The target is ribonuclease P and MRP subunit p25, from jawed vertebrates: MENFRKVKTSEEESPLPFSGLPPNVVEMKVKEGSKIRNLMGFAMGRMALGETRQIVFSGCGRAVTKTITCVEIMKRKLGGLHQLTKVRYKTLKEVWEDKDPRQEGHVEHLTVHKNVPSICILLSKDPLDPNQMGYQPPEPPETLRTLRRSRRTWGPRWAMDMDNVFLLTHTVLRNLKP

The starting design is a 77-residue minibinder: EEMSDKEVIKQIKKMVKPAFKVVKEKYGFNSPKAEKSILKSLIITYYQMKKEDIPMDLLLFIIKQHLLVKIFLILQQ

Co-folded model of the target and the binder:
Amino acid sequence: MENFRKVKTSEEESPLPFSGLPPNVVEMKVKEGSKIRNLMGFAMGRMALGETRQIVFSGCGRAVTKTITCVEIMKRKLGGLHQLTKVRYKTLKEVWEDKDPRQEGHVEHLTVHKNVPSICILLSKDPLDPNQMGYQPPEPPETLRTLRRSRRTWGPRWAMDMDNVFLLTHTVLRNLKP
Amino acid sequence: EEMSDKEVIKQIKKMVKPAFKVVKEKYGFNSPKAEKSILKSLIITYYQMKKEDIPMDLLLFIIKQHLLVKIFLILQQ
Repeated sequence: MENFRKVKTSEEESPLPFSGLPPNVVEMKVKEGSKIRNLMGFAMGRMALGETRQIVFSGCGRAVTKTITCVEIMKRKLGGLHQLTKVRYKTLKEVWEDKDPRQEGHVEHLTVHKNVPSICILLSKDPLDPNQMGYQPPEPPETLRTLRRSRRTWGPRWAMDMDNVFLLTHTVLRNLKP
Repeated sequence: EEMSDKEVIKQIKKMVKPAFKVVKEKYGFNSPKAEKSILKSLIITYYQMKKEDIPMDLLLFIIKQHLLVKIFLILQQ
């Protein structure tokens, strides 16, 4: 693609992969160019309303990192949030344009399809099914400190997979705090 | 007070190894190549987050979530 530049990227709309959502659930569609501060301002404003019990963050490709970042910031600021994470591959359609403008009025386009990771993260003030893969319980008040064994309050699959990673992460975070 | 890059990378390595031990034991997936690839990806993500001025006290929580996402994608193969 040295002689082409990307001019359009699009994806097909698909339903959120969560059951039982209210029809007007807030969905934060995170893009690579989104500003985290703006996303958090909007999301916090909406979740400040007592009747707003749930919010969804979604992103794909290069936006996956920013989506995760937003969710972790929100969990820290609000507290008490249950989380359910779903990931899949999604097909993106990219339209590329010839860099060489030597042909006046004639621009060639190339359409490319590629599979990229896609993430949807549900945050809920109300309990979620802890046995679903991707469930994370609310963070403890002392961040991720787990002086007691917390795997028994999580789904077996999730809890067992994360016990060692959770403990290691907690130890590092204690050393990072002022 | 703040961890150096070398110390953070060491902690990322300490996250990845036990996670893959659990993945191998629970799901039968054993790929040293995938483990190394994920470690490199997490280190790259760490430097990107430093560039974006993400608070250090959130940094390893975010890295942990990236590790979980990478594992979920592997398990869907």

The target site combines a helix bearing T65, I68, E72 and R76, a largely hydrophobic helical stretch from W154 to L173, and nearby strands and loops. The starting design has no reliable placement on it. All structures and outcomes here are computed, so experiments might show something different.

## Round 1

With M to H at position 15 and Y to K at position 27, is the binder's predicted affinity enhanced, reduced or unchanged?

Result: Reduced. Both replacements make the binder's first helix more polar, but neither design docks convincingly, so contacts cannot explain the drop. The start remains the running best.

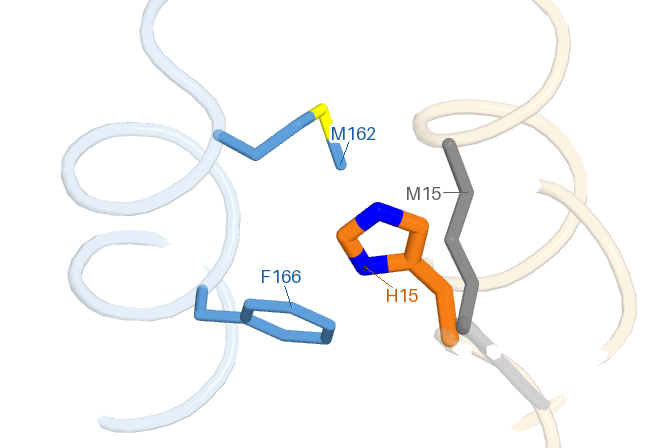
M to H at position 15 near target M162 and F166 (blue), with the old binder overlaid on the new pose, old side chain gray and new orange. Here and below, any dashes link polar atoms that lie close in one sampled model; the text goes by what most predictions agree on, which may be fewer bonds.

## Round 2

Do M to V at position 15 and F to Q at position 72 make modelled binding tighter or looser?

Result: Far tighter, and both are kept. A defined pose emerges, with binder V15 against target V165 and binder Q72, in the third helix, grazing target T85, V87, M133 and nearby residues. Either replacement could be responsible.

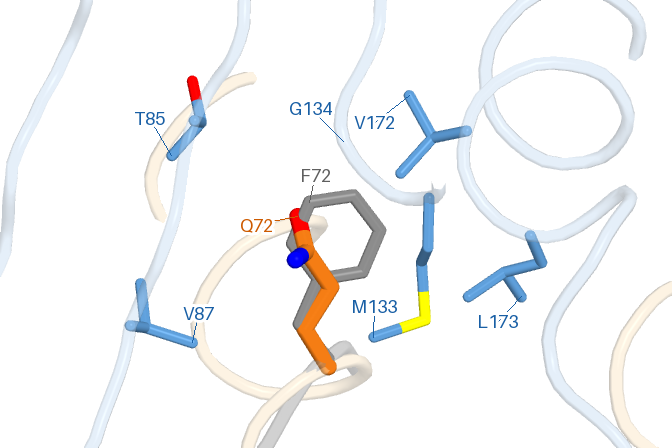
F to Q at position 72, overlaid in the new pose, near target T85, V87, M133, G134, V172 and L173.

## Round 3

If we swap in K to I at position 26 and Q to R at position 65, does the predicted hold change?

Result: Yes, it weakens greatly, so neither stays. Binder K26 hydrogen-bonds to the backbone of target L173 and R174, while binder Q65 lies against target I68 and E72 and hydrogen-bonds to Q136. The variant has no dependable pose, leaving the cause unclear.

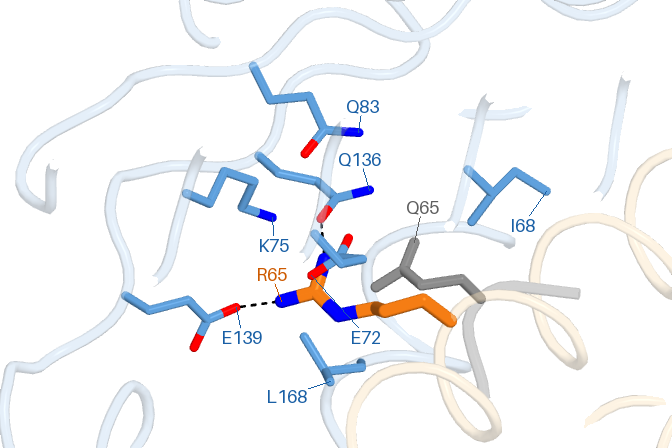
Q to R at position 65, near target I68, E72, K75 and Q136.

## Round 4

How would you classify M to Q at position 56 with L to K at position 68: affinity-enhancing, affinity-reducing or neutral?

Result: Strongly affinity-reducing in the prediction, and both are dropped. Binder position 56 loses target W154, and position 68 leaves target L168 and T169 for M162 as the pose shifts. These hydrophobic surfaces probably suit polar side chains poorly.

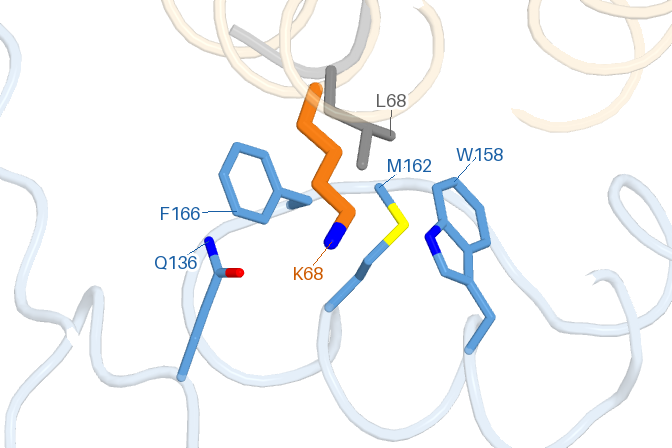
L to K at position 68, overlaid in the new pose, near target Q136, W158, M162 and F166.

## Round 5

Would you expect L to A at position 58 to tighten or loosen binding?

Result: Predicted binding is much looser, so leucine stays. From the binder's third helix, L58 rests on target E72, I73 and R76, whereas alanine only brushes R76. A methyl group seems too short to cover this patch.

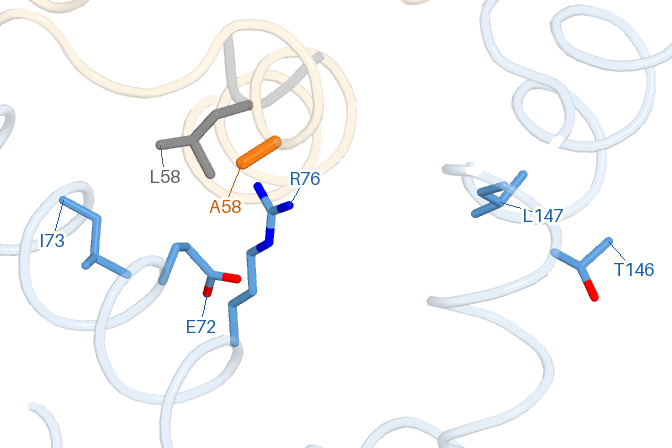
L to A at position 58, near target E72, I73 and R76.

## Round 6

With Q to S at position 76, does the modelled binder hold on any differently?

Result: Not really, and the running best stands. Binder Q76 hydrogen-bonds to the backbone of target V87 and touches M133. The shorter serine makes no lasting contact, suggesting that these interactions at the binder's tip contribute little.

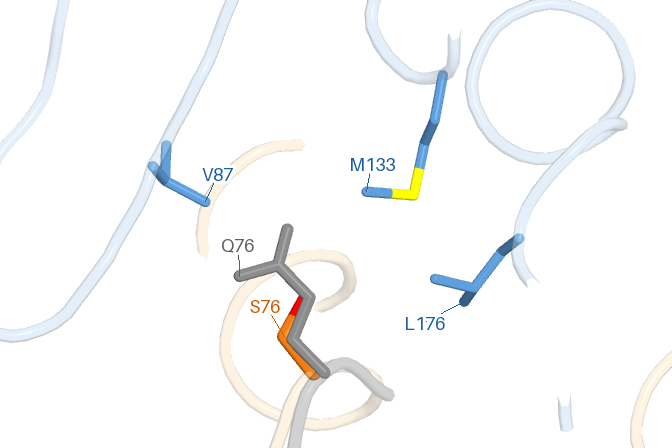
Q to S at position 76, near target V87, M133 and L176.

## Round 7

Is K to L at position 26 affinity-enhancing, affinity-reducing or neutral?

Result: Affinity-enhancing, as computed, and it is carried forward. Leucine gives up lysine's backbone hydrogen bonds but lies against target H170, L173 and R174, while binder L68 gains target V172. Nonpolar packing appears more valuable here than those bonds. Isoleucine's different showing in round 3 may reflect its branching or its companion replacement.

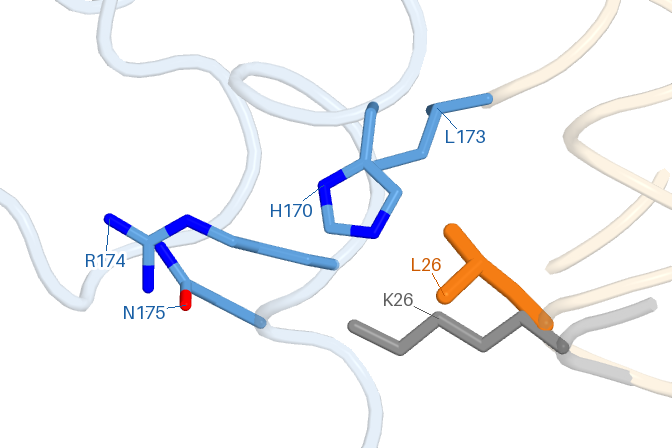
K to L at position 26, near target H170, L173, R174 and N175.

## Round 8

With Q to E at position 65 and H to N at position 66, is predicted binding tighter or looser than the running best's?

Result: Far looser, and neither is kept. Binder E65 retains the hydrogen bond to target Q136 but brings negative charge beside target E72. Binder N66 still bonds to target T65 but loses histidine's packing on T65 and I68. Repulsion and lost packing may both contribute.

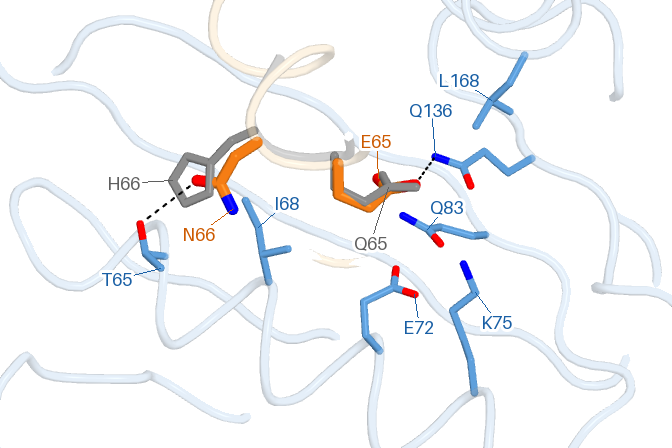
Q to E at position 65 and H to N at position 66, near target T65, I68, E72 and Q136.

## Round 9

Do F to V at position 61 and Q to Y at position 65 alter the computed grip?

Result: Yes, it weakens sharply, and both are discarded. Binder F61 sits against target R76 and L147, and binder Q65 bonds to target Q136. With one side chain shrunk and the other enlarged, no trustworthy pose remains to explain the loss.

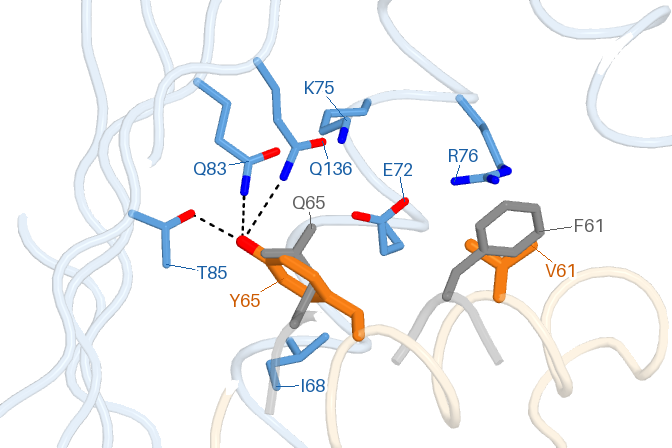
F to V at position 61 and Q to Y at position 65, near target I68, E72, R76 and Q136.

## Round 10

Does E to Q at position 52 enhance, reduce or preserve predicted affinity?

Result: It reduces it greatly, so glutamate stays. In a binder loop, E52 merely skims target K66. Glutamine instead bonds to the backbone of target T85 and meets K86, M133 and G134, in a shifted pose that sacrifices contacts with target W158 and M162. The new contacts apparently cannot repay that loss.

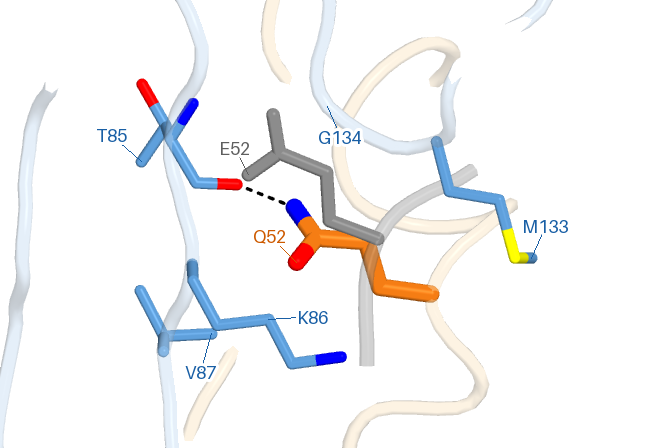
E to Q at position 52, overlaid in the new pose, near target T85, K86, M133 and G134.

## Round 11

Is modelled binding tighter or looser with L to E at position 26 and H to S at position 66?

Result: Much looser, so the running best stands. Binder E26 keeps only target H170, losing L173 and R174. Binder S66 loses the hydrogen bond to target T65 and hardly reaches I68. Thinner packing at either position could account for this.

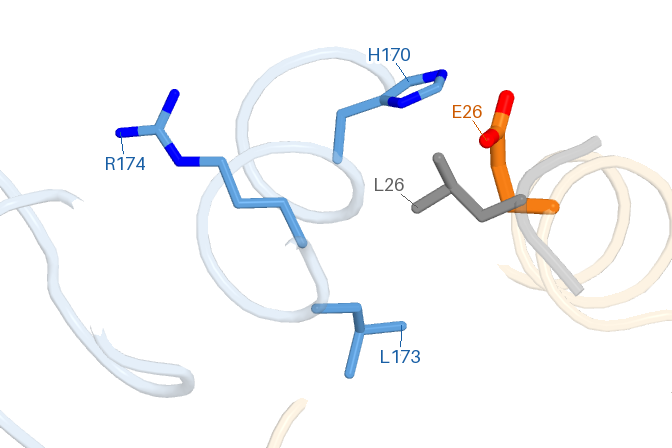
L to E at position 26, near target H170, L173 and R174.

## Round 12

If we swap in M to L at position 3, is the predicted hold any different?

Result: Yes, it is far weaker, and methionine stays. In the binder's opening loop, M3 leans on target W158, while leucine finds no stable contact. Methionine's longer, flexible side chain may reach the indole ring where a branched one cannot.

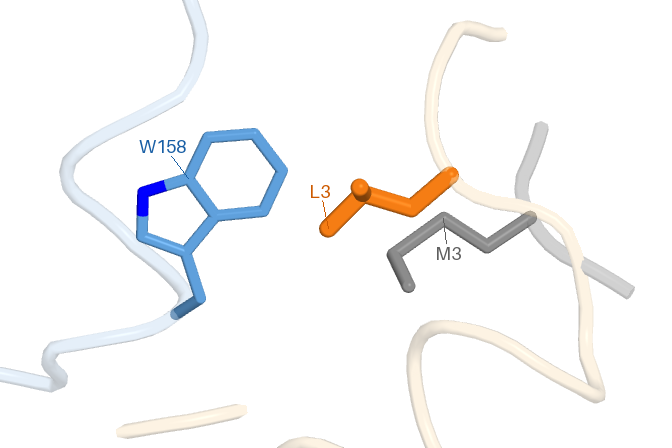
M to L at position 3, near target W158.

## Round 13

Would you call F to K at position 61 with I to L at position 74 affinity-enhancing, affinity-reducing or neutral?

Result: Affinity-enhancing in the prediction, and both join the running best. Binder K61 trades phenylalanine's packing for a salt bridge with target E139, despite the nearby positive charges of target R76 and R145. Binder D57 also gains a salt bridge with target R76. Position 74 has no persistent contact before or after, so charge pairing is a plausible explanation, though neither replacement is tested alone.

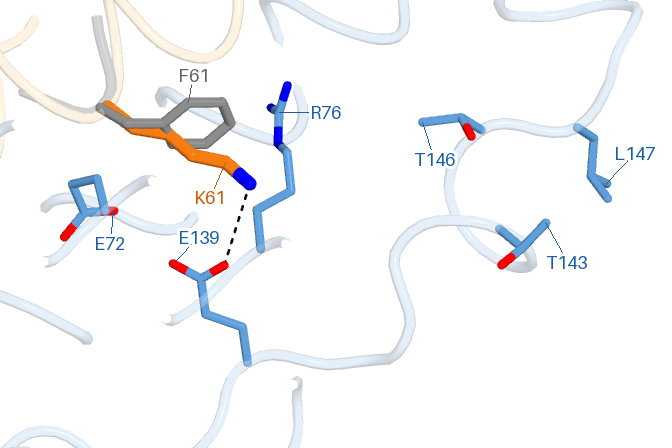
F to K at position 61, near target E72, R76, E139 and L147.

## Round 14

Do T to N at position 45 and Q to K at position 65 tighten or loosen computed binding?

Result: Neither; it is about the same, and they are not adopted. Binder N45 newly touches target T65. Binder K65 keeps the bond to target Q136 and forms a salt bridge with target E72, but sits near the target's positive K75. The pose shifts and binder H66 loses its hydrogen bond, so gains and losses may cancel.

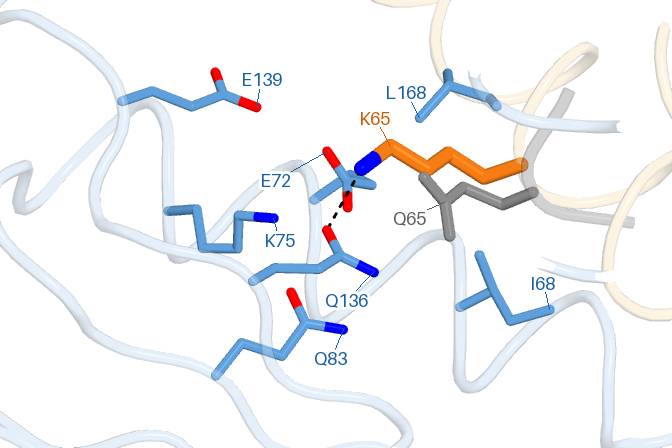
Q to K at position 65, near target I68, E72, K75 and Q136.

## Round 15

With L to K at position 26 and L to K at position 68, does the modelled binder hold on differently?

Result: Yes, its predicted hold weakens, so both leucines stay. Binder L26 covers target H170 and L173, and binder L68 covers target L168, T169 and V172. Neither lysine keeps a steady contact and the pose moves, probably because this surface favors nonpolar partners.

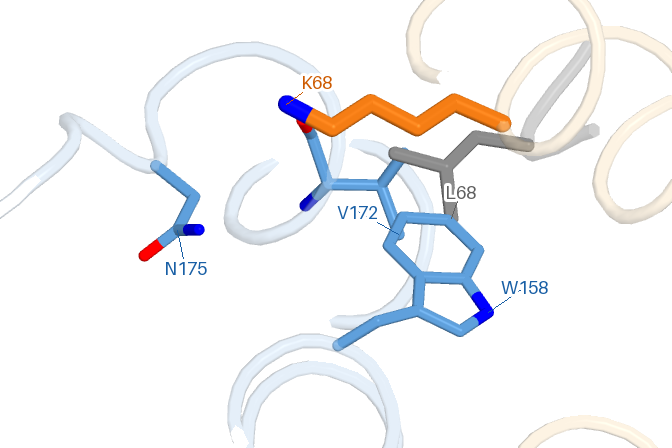
L to K at position 68, overlaid in the new pose, near target W158, V172 and N175.

## Round 16

Are E to D at position 1 and K to E at position 14 together affinity-enhancing, affinity-reducing or neutral?

Result: Neutral, as predicted, and neither is kept. Binder position 1 has no lasting contact either way. Position 14 rests on target M162 with either charge, suggesting that the side chain's hydrocarbon portion makes the contact.

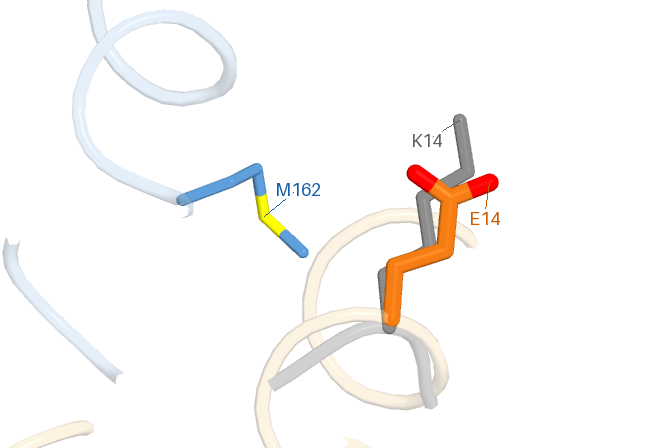
K to E at position 14, near target M162.

## What the predictions favor

The overall best design comes from round 13: EEMSDKEVIKQIKKVVKPAFKVVKELYGFNSPKAEKSILKSLIITYYQMKKEDIPMDLLLKIIKQHLLVKIQLLLQQ

It carries V15, L26, K61, Q72 and L74, and is predicted to bind far better than the start, with a confidently modelled interface.

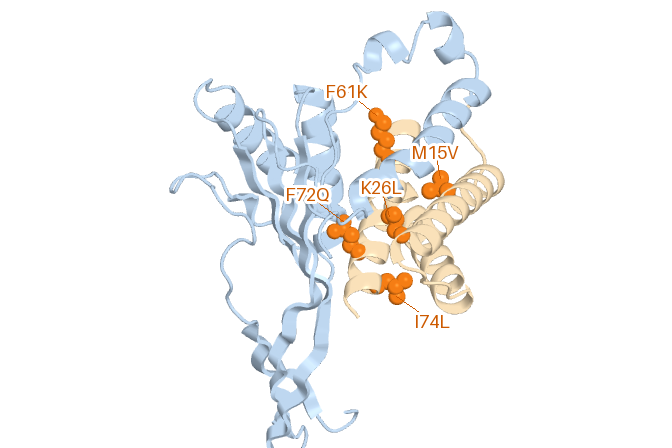
The final complex, with the target pale blue, the binder pale orange and side chains that differ from the start as orange spheres.

The predictions favor nonpolar side chains along the target's hydrophobic stretch: binder M3 on target W158, V15 on target V165, L26 on target H170 and L173, and L68 on target L168, T169 and V172. Against target E72 and R76, they favor leucine's bulk at binder position 58.

The favored polar side chains have specific partners. Binder D57 and K61 pair with target R76 and E139, while binder Q65, H66 and Q72 hydrogen-bond to target Q136, T65 and the T85 backbone, respectively.

Single replacements argue against alanine at binder position 58, leucine at 3 and glutamine at 52. Paired replacements argue, less certainly, against charge at 26 or 68, smaller side chains at 66, and glutamate, arginine or tyrosine at 65.